# Designing a nanobody against a GIY-YIG nuclease family protein

A binder at this site has to cover aromatic rings while accommodating the charged side chains and polar backbone beside them, which lose their bonds to water when buried. The target is a GIY-YIG nuclease family protein, and the site spans a helix, the loop after it and residues near the end of the chain.

Target sequence: MQKAGFVYIMTTITNSVLYVGVTSTLSQRVWQHRTKYYPNCFTAKYNCVKLVYYYRFDTIAEAIAGEKRLKSRSRAFKIVLIKKRNPDWKDLWEEINE

Starting nanobody: QVQLVESGGGLVQPGGSLRLSCAASGFTLSNTVMTWVRQAPGKGPEWIATINQKNYKLYDDSTKGRFTISRDNAKNTLYLQMTSLKPEDTALYYCAKMEPSPNPRLLLRGDYRGPGTQVTVSS

The predicted pose of the binder on its target:
């Protein structure tokens, strides 16, 4: 049985830059972004430390395909997706934090 | 041989200040992500603050504005400056190399933490 996978969106505090990622370990990966554990990665360089969207797929393979599709979409599409579930652009870290 | 040794704890009255030190040997502290964790009696470990290789700092909300993480690269030493101390801050304080996980139990499990320094805040 394959692990679940997540597609997620990180953004800056001002909601100016969007980063689409995929992971099997959402809490751990978002923690790495928030703490800038890898200081040379995109999210660390552009201060994308706020989690504003995530979606769970039954498998990591499905999540990887979903990430690819989402990355190919416009900024406007990503904003619509975010606002549908998170209209106030709240940091969802506490919601997923263990 | 990697080693971390905390110091600077003690007994202090509420509202007081302390500076904790964490001396590192066997590795270059500024090339790693470092953290402070505390554990109060009867509680699980609690993350306090991190500092990354580029001096980016993140704090737990309960200590934000009162505690400051920093390091001195020349001395290979990590610090936690604590002010406005409260009885709830009473705990054993550890420095550690940060695990890439929000689970505070993992922050205390590695070979890369010290024995801790006791901070007691009591009137």
């Amino acid at each position: 049985m394959q692990k679940a996978g997540f597609v997620y969106i990180m953004t800056t505090i001002t909601n100016s830059v969007l980063y689409v990622g995929v992971t099997s370990t959402l809490s751990q990966r978002v923690w790495q972004h928030r703490t800038k554990y890898y200081p040379n990665c995109f999210t660390a360089k552009y201060n994308c430390v706020k989690l504003v969207y995530y979606y769970r797929f039954d498998t990591i393979a499905e999540a990887i395909a979903g990430e690819k599709r989402l990355k190919s979409r416009s900024r406007a599409f990503k904003i619509v997706l975010i606002k549908k579930r998170n209209p106030d652009w709240k940091d969802l870290w506490e919601e997923i934090n263990e | 041989q990697v080693q971390l040794v905390e110091s600077g704890g003690g007994l202090v009255q509420p509202g007081g200040s302390l500076r904790l030190s964490c001396a590192a040997s066997g590795f270059t502290l500024s090339n790693t992500v470092m953290t402070w964790v505390r554990q109060a009696p009867g509680k699980g470990p609690e993350w306090i603050a991190t500092i990354n290789q580029k001096n980016y700092k993140l704090y737990d909300d309960s200590t934000k504005g009162r505690f400051t993480i920093s390091r001195d690269n020349a001395k290979n030493t990590l610090y936690l400056q604590m002010t406005s101390l409260k009885p709830e801050d009473t705990a054993l304080y550890y420095c550690a190399k940060m695990e890439p996980s929000p689970n505070p139990r993992l922050l205390l499990r590695g070979d890369y933490r010290g024995p801790g320094t006791q901070v007691t805040v009591s009137s």

All structures and outcomes here are computed, so every change in binding is a prediction rather than a measurement. Residues are numbered sequentially along each chain, not by an antibody scheme.

1. What does V33W, in the nanobody's CDR1 loop, do? It brings a large predicted loss. Val33 rests against the target's Tyr37, and with tryptophan there the nanobody cannot be placed reliably. The double ring is probably too big for the space valine fills.

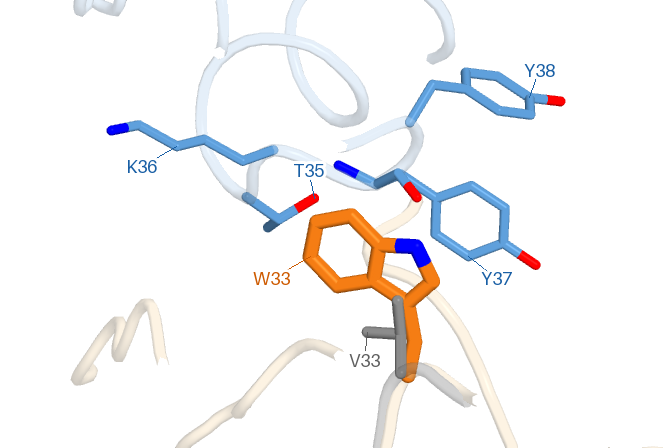
V33W overlaid on the earlier pose near target Tyr37, with the old side chain gray, the new one orange and target residues blue. The close-ups each come from a single predicted structure, whose polar contacts are dashed; some don't hold up in repeat predictions, and the text doesn't count them.

2. How does V33F fare together with N52W in CDR2? The predicted loss is again large. The starting design has Val33 against target Tyr37 and a hydrogen bond from Asn52 to the backbone of target Lys36, whereas this design finds no convincing position. Either new ring could crowd the target's loop.

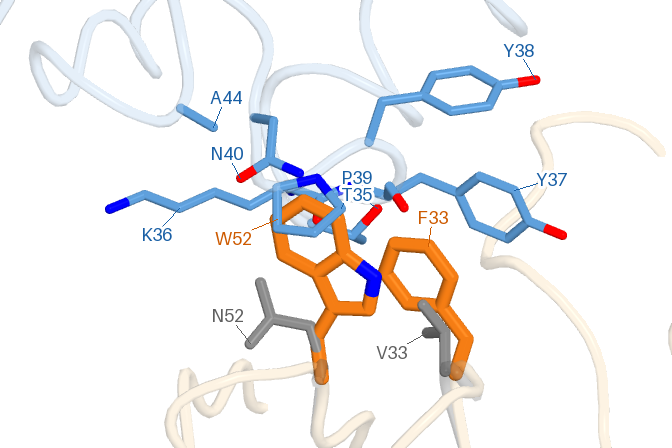
V33F and N52W overlaid on the earlier pose, beside target Thr35 through Asn40.

3. What follows from M98F in CDR3? Predicted binding falls sharply. Met98 lies against the target's Trp31, Thr35 and Tyr37, and its backbone hydrogen-bonds to that tyrosine. Phenylalanine leaves the complex uncertain, suggesting that a rigid ring cannot follow the contour that a flexible chain does.

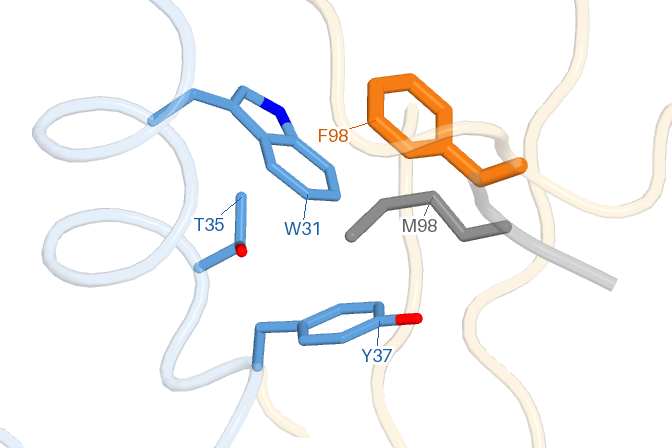
M98F with target Trp31, Thr35 and Tyr37.

4. And M98L, at the same position? This is a predicted gain, and it becomes the best design so far. Leucine keeps methionine's three target neighbours and the backbone hydrogen bond. Nearby, the nanobody's Pro102 gains contact with target Gln28, while its Pro100 loses a backbone bond to that residue. An aliphatic chain seems to suit the spot, though these shifts do not clearly explain the gain.

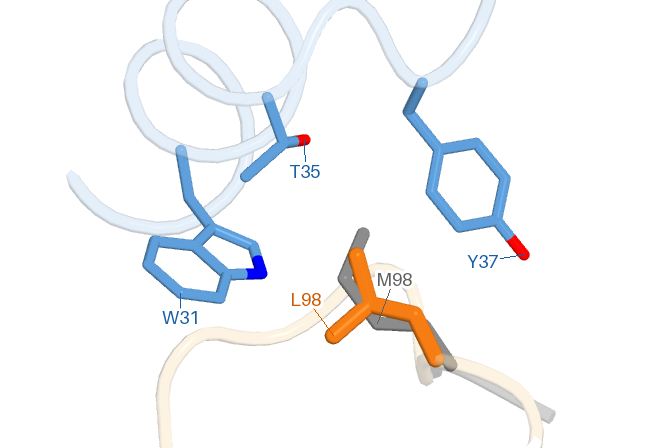
M98L with target Trp31, Thr35 and Tyr37.

5. What happens when CDR3 takes both P102G and R105K? The pair yields a predicted gain and is carried forward with Leu98. Glycine gives up proline's contacts with target Ser27, Trp31 and Trp93 and only grazes Gln28. However, where Arg105 had no lasting partner, Lys105 lies along the target's Asn97 and Glu98 and hydrogen-bonds to their backbone. The nanobody's Pro104 now meets target Trp31, its Gln53 bonds to the backbone of target Tyr37, and its Pro100 trades packing against target Gln32 for a backbone hydrogen bond. Its Leu98 loses target Thr35, and its Asp61 is no longer near the like charge of target Glu94. Glycine may let the loop resettle, but neither mutation can be credited alone.

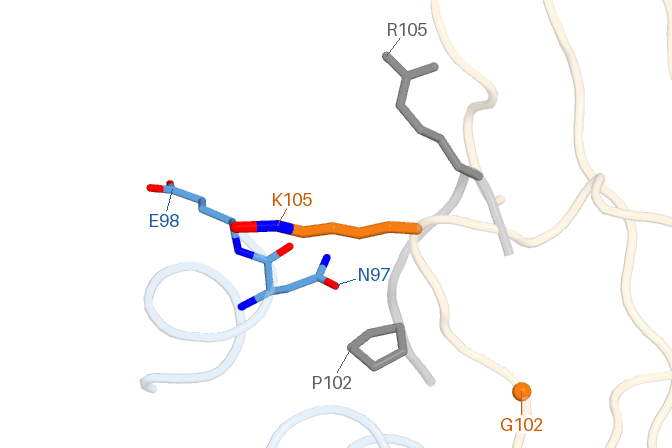
P102G and R105K near target Asn97 and Glu98, with the old nanobody overlaid on the new pose.

6. Does the framework mutation L58D help or hurt? It causes a large predicted loss. Leu58 touches the target's Arg34 and Thr35, whereas aspartate keeps only the arginine, forming a salt bridge with it. The nanobody's Asp60 also comes close to the similarly charged target Glu94. The new ion pair apparently cannot repay the lost nonpolar contact and the added repulsion.

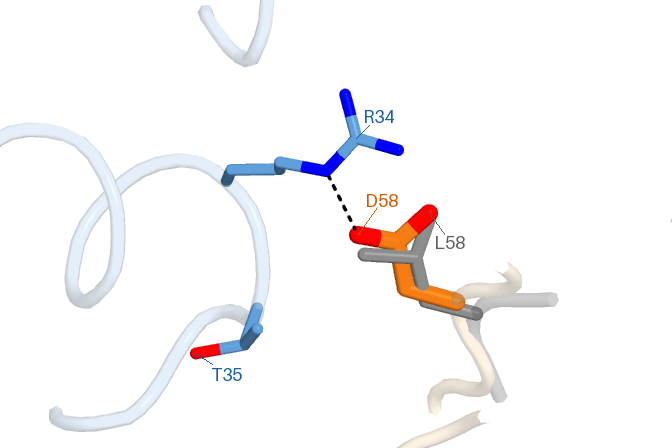
L58D with target Arg34 and Thr35.

7. What is the effect of S101P in CDR3? A large loss is predicted. Ser101 only brushes target Gln28, and proline sits more fully against it, so the contacts do not explain the result. Proline restricts the backbone and removes its amide hydrogen, which might disfavor the loop's bound shape.

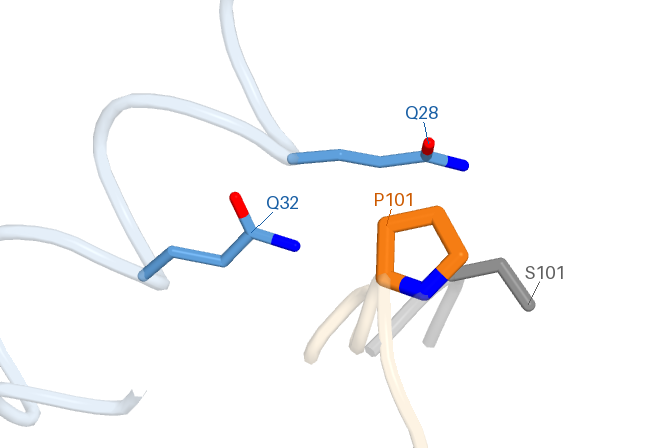
S101P with target Gln28 and Gln32.

8. How does the design respond to Y56H in CDR2? It suffers a large predicted loss. Tyr56 leans on the target's Thr35 and Lys36, and with histidine no dependable arrangement emerges. The smaller, more polar ring may cover the nonpolar parts of those residues less well.

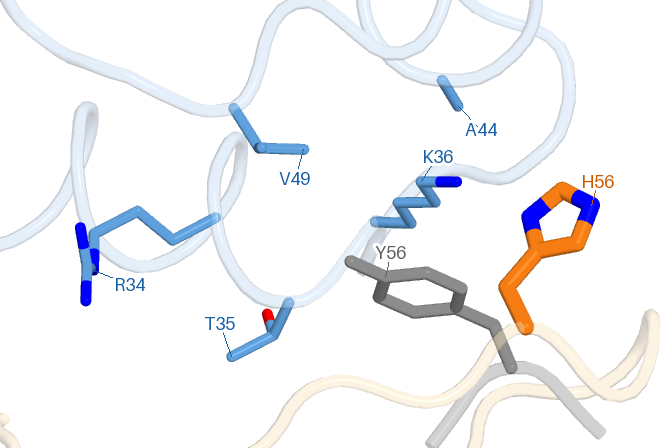
Y56H near target Arg34, Thr35 and Lys36.

9. What comes of pairing K54Y in CDR2 with K105L in CDR3? The result is a steep predicted loss. Lys54 touches target Pro39 and hydrogen-bonds to target Asn40, while Lys105 bonds to the backbone of the target's last two residues. Without these lysines the nanobody's placement is uncertain. Lost polar contacts are a plausible cause, but either mutation could be responsible.

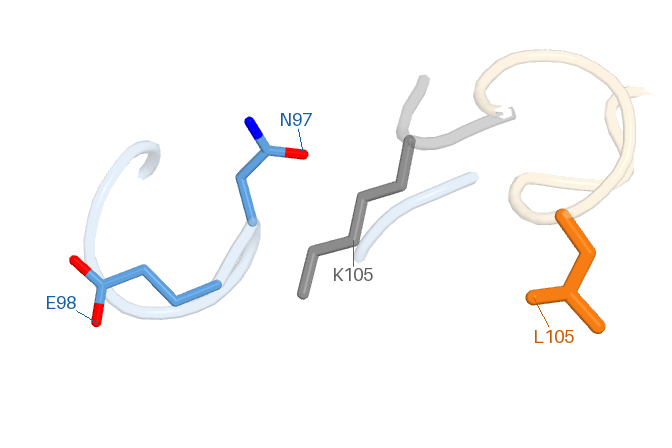
K105L overlaid on the earlier pose, beside target Asn97 and Glu98.

10. What about N52K in CDR2 with E99Q in CDR3? Together they give a large predicted loss. Asn52 bonds to the backbone of target Lys36, while Glu99 hardly reaches target Tyr37, and the new design has no trustworthy fit. Lysine may be too long to reproduce asparagine's bond, although an effect of E99Q cannot be excluded.

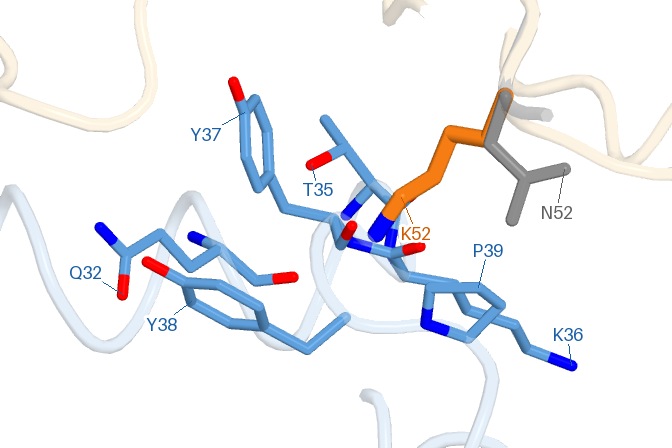
N52K overlaid on the earlier pose, near target Thr35 through Pro39.

11. Where does P100N, in CDR3, lead? It leads to a large predicted loss. Pro100 sits against target Tyr37 and makes backbone hydrogen bonds to target Gln28 and Gln32. With asparagine the complex is poorly defined, perhaps because proline's ring both covers the tyrosine and holds the backbone in position.

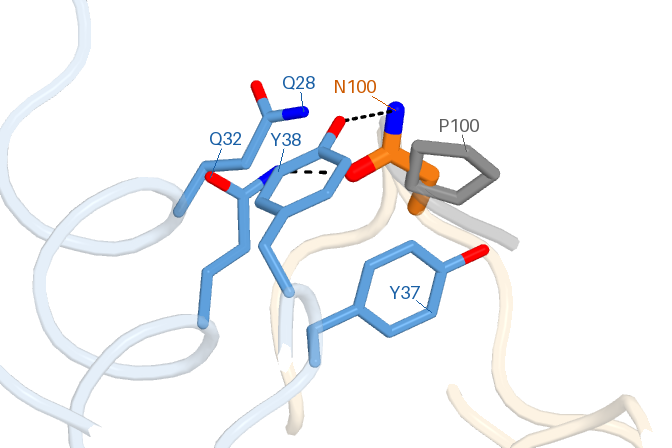
P100N with target Gln28, Gln32, Tyr37 and Tyr38.

12. Does L98I, which moves a branch in this CDR3 side chain, matter? It gives a predicted loss, so leucine stays. Both residues touch target Tyr37 and bond to it through their backbone, and the nanobody's Thr50 even gains contact with target Trp31. The contacts offer no explanation, though branching next to the backbone may fit less comfortably.

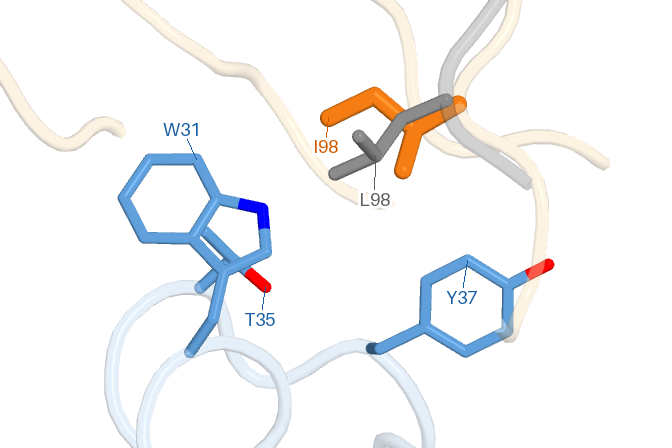
L98I with target Trp31, Thr35 and Tyr37.

13. How does Y56D in CDR2 turn out? The predicted loss is severe. The ring that covered target Thr35 and Lys36 is gone, and no reliable binding geometry remains. An acid might seem a good partner for lysine, but this result and Y56H suggest that tyrosine's broad surface matters more.

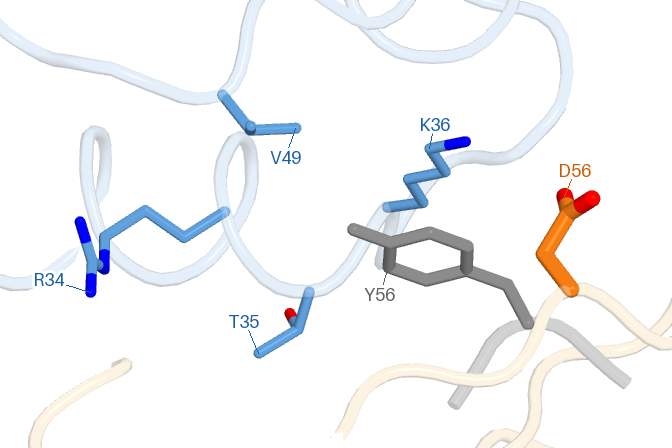
Y56D with target Arg34, Thr35, Lys36 and Val49.

14. What if Y56D comes with E99F in CDR3? This too is a large predicted loss. Tyr56 again gives up its place on target Thr35 and Lys36, and the model cannot settle on a complex. Adding a ring at position 99, formerly at the fringe of target Tyr37, does not rescue the design.

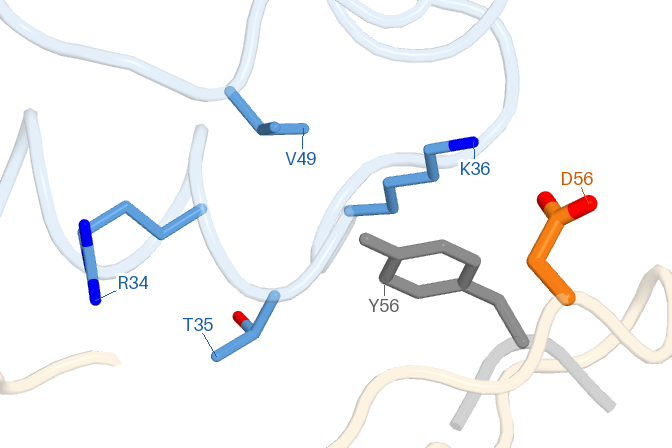
Y56D near target Arg34, Thr35 and Lys36.

15. What does L98M, restoring the starting residue in CDR3, do now? It produces a predicted gain and becomes the best design so far. By this stage Leu98 touches only target Tyr37. Methionine keeps that contact and the backbone bond while also reaching target Trp31 and Thr35, although the nanobody's Lys105 loses its bond to target Glu98. Since leucine was favored before P102G and R105K, the preference here probably depends on the surrounding loop.

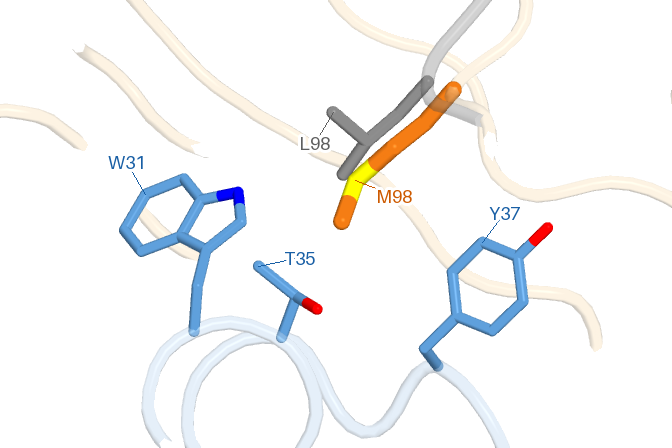
L98M with target Trp31, Thr35 and Tyr37.

16. How much does N52D in CDR2 change things? Predicted binding drops steeply. Asn52 touches target Lys36 and hydrogen-bonds to its backbone, but the aspartate design has no secure placement. Aspartate is nearly the same shape, yet it is charged and its side chain cannot donate a hydrogen bond, so the neutral amide is probably what counts.

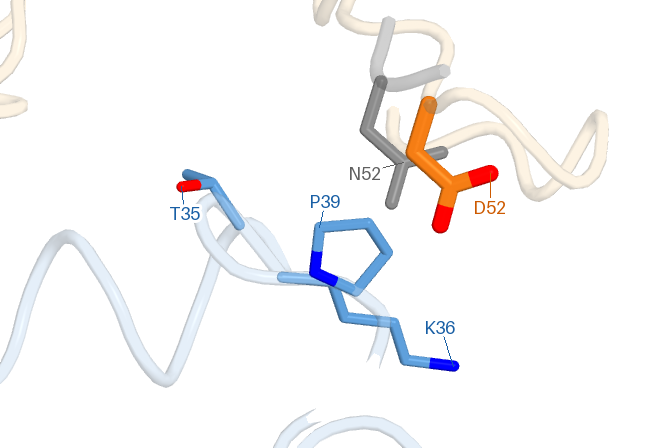
N52D with target Thr35, Lys36 and Pro39.

17. What do the adjacent CDR2 mutations N52S and Q53M bring? They bring a large predicted loss. Asn52 and Gln53 bond to the backbone of target Lys36 and Tyr37, respectively, and Gln53 also touches target Pro39. The altered nanobody cannot be positioned with confidence. Serine may be too short and methionine lacks an amide, but their effects cannot be separated.

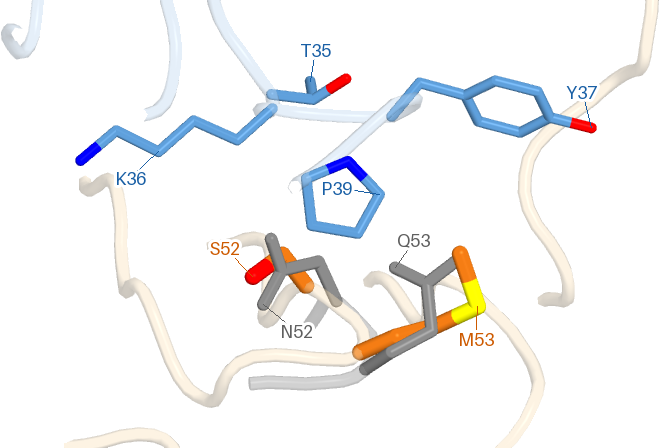
N52S and Q53M with target Thr35, Lys36, Tyr37 and Pro39.

18. How does N103Y in CDR3 fare? It earns a predicted gain and is kept. Asn103 hydrogen-bonds to target Ser27 and touches target Trp31. Tyrosine gives up the bond but spreads across the target's Ser27, Gln28, Trp31 and Trp93, the patch that the nanobody's Pro102 once covered. A broad ring likely suits these tryptophans better than a small amide does.

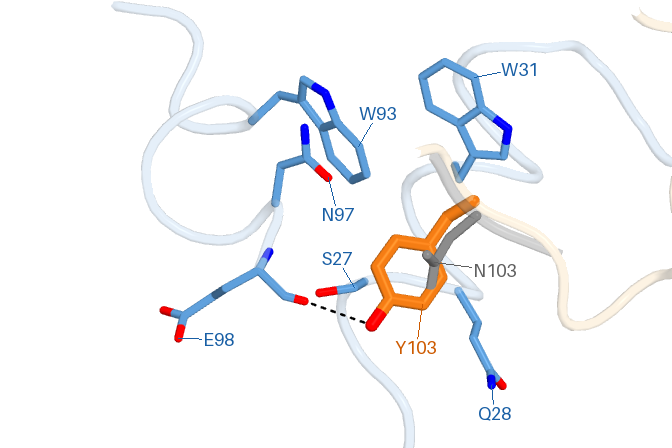
N103Y with target Ser27, Gln28, Trp31 and Trp93.

Design 18 is the best overall. It carries P102G, N103Y and R105K, with position 98 back at methionine. Its interface is modelled with confidence, and its predicted gain over the start is large.

Final nanobody: QVQLVESGGGLVQPGGSLRLSCAASGFTLSNTVMTWVRQAPGKGPEWIATINQKNYKLYDDSTKGRFTISRDNAKNTLYLQMTSLKPEDTALYYCAKMEPSGYPKLLLRGDYRGPGTQVTVSS

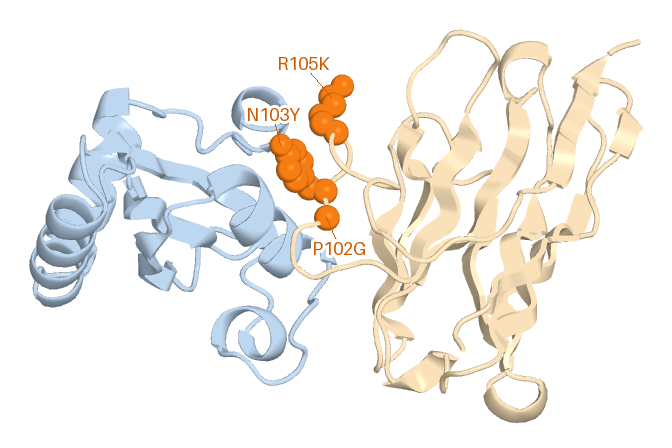
The whole final complex, with the target pale blue, the nanobody pale orange and side chains that differ from the start as orange spheres.

The predictions favor a binder that covers the target's aromatic residues with closely fitted side chains. The nanobody's Tyr103 and Pro104 cover target Trp31 and Trp93, while a small Val33, a rigid Pro100 and a flexible Met98 surround target Tyr37. Its Tyr56 and Leu58 supply aromatic and aliphatic surface along target Arg34 to Lys36.

Around that core, the favored design offers the amides of Asn52 and Gln53 to the target's loop backbone, Lys54 to target Asn40, and Lys105, introduced with Gly102, to the target's tail. Of these, only Asn52 is tested on its own. The predictions argue against bulky rings at nanobody positions 33 and 98, aspartate at 52, 56 or 58, histidine at 56, isoleucine at 98, asparagine at 100 and proline at 101.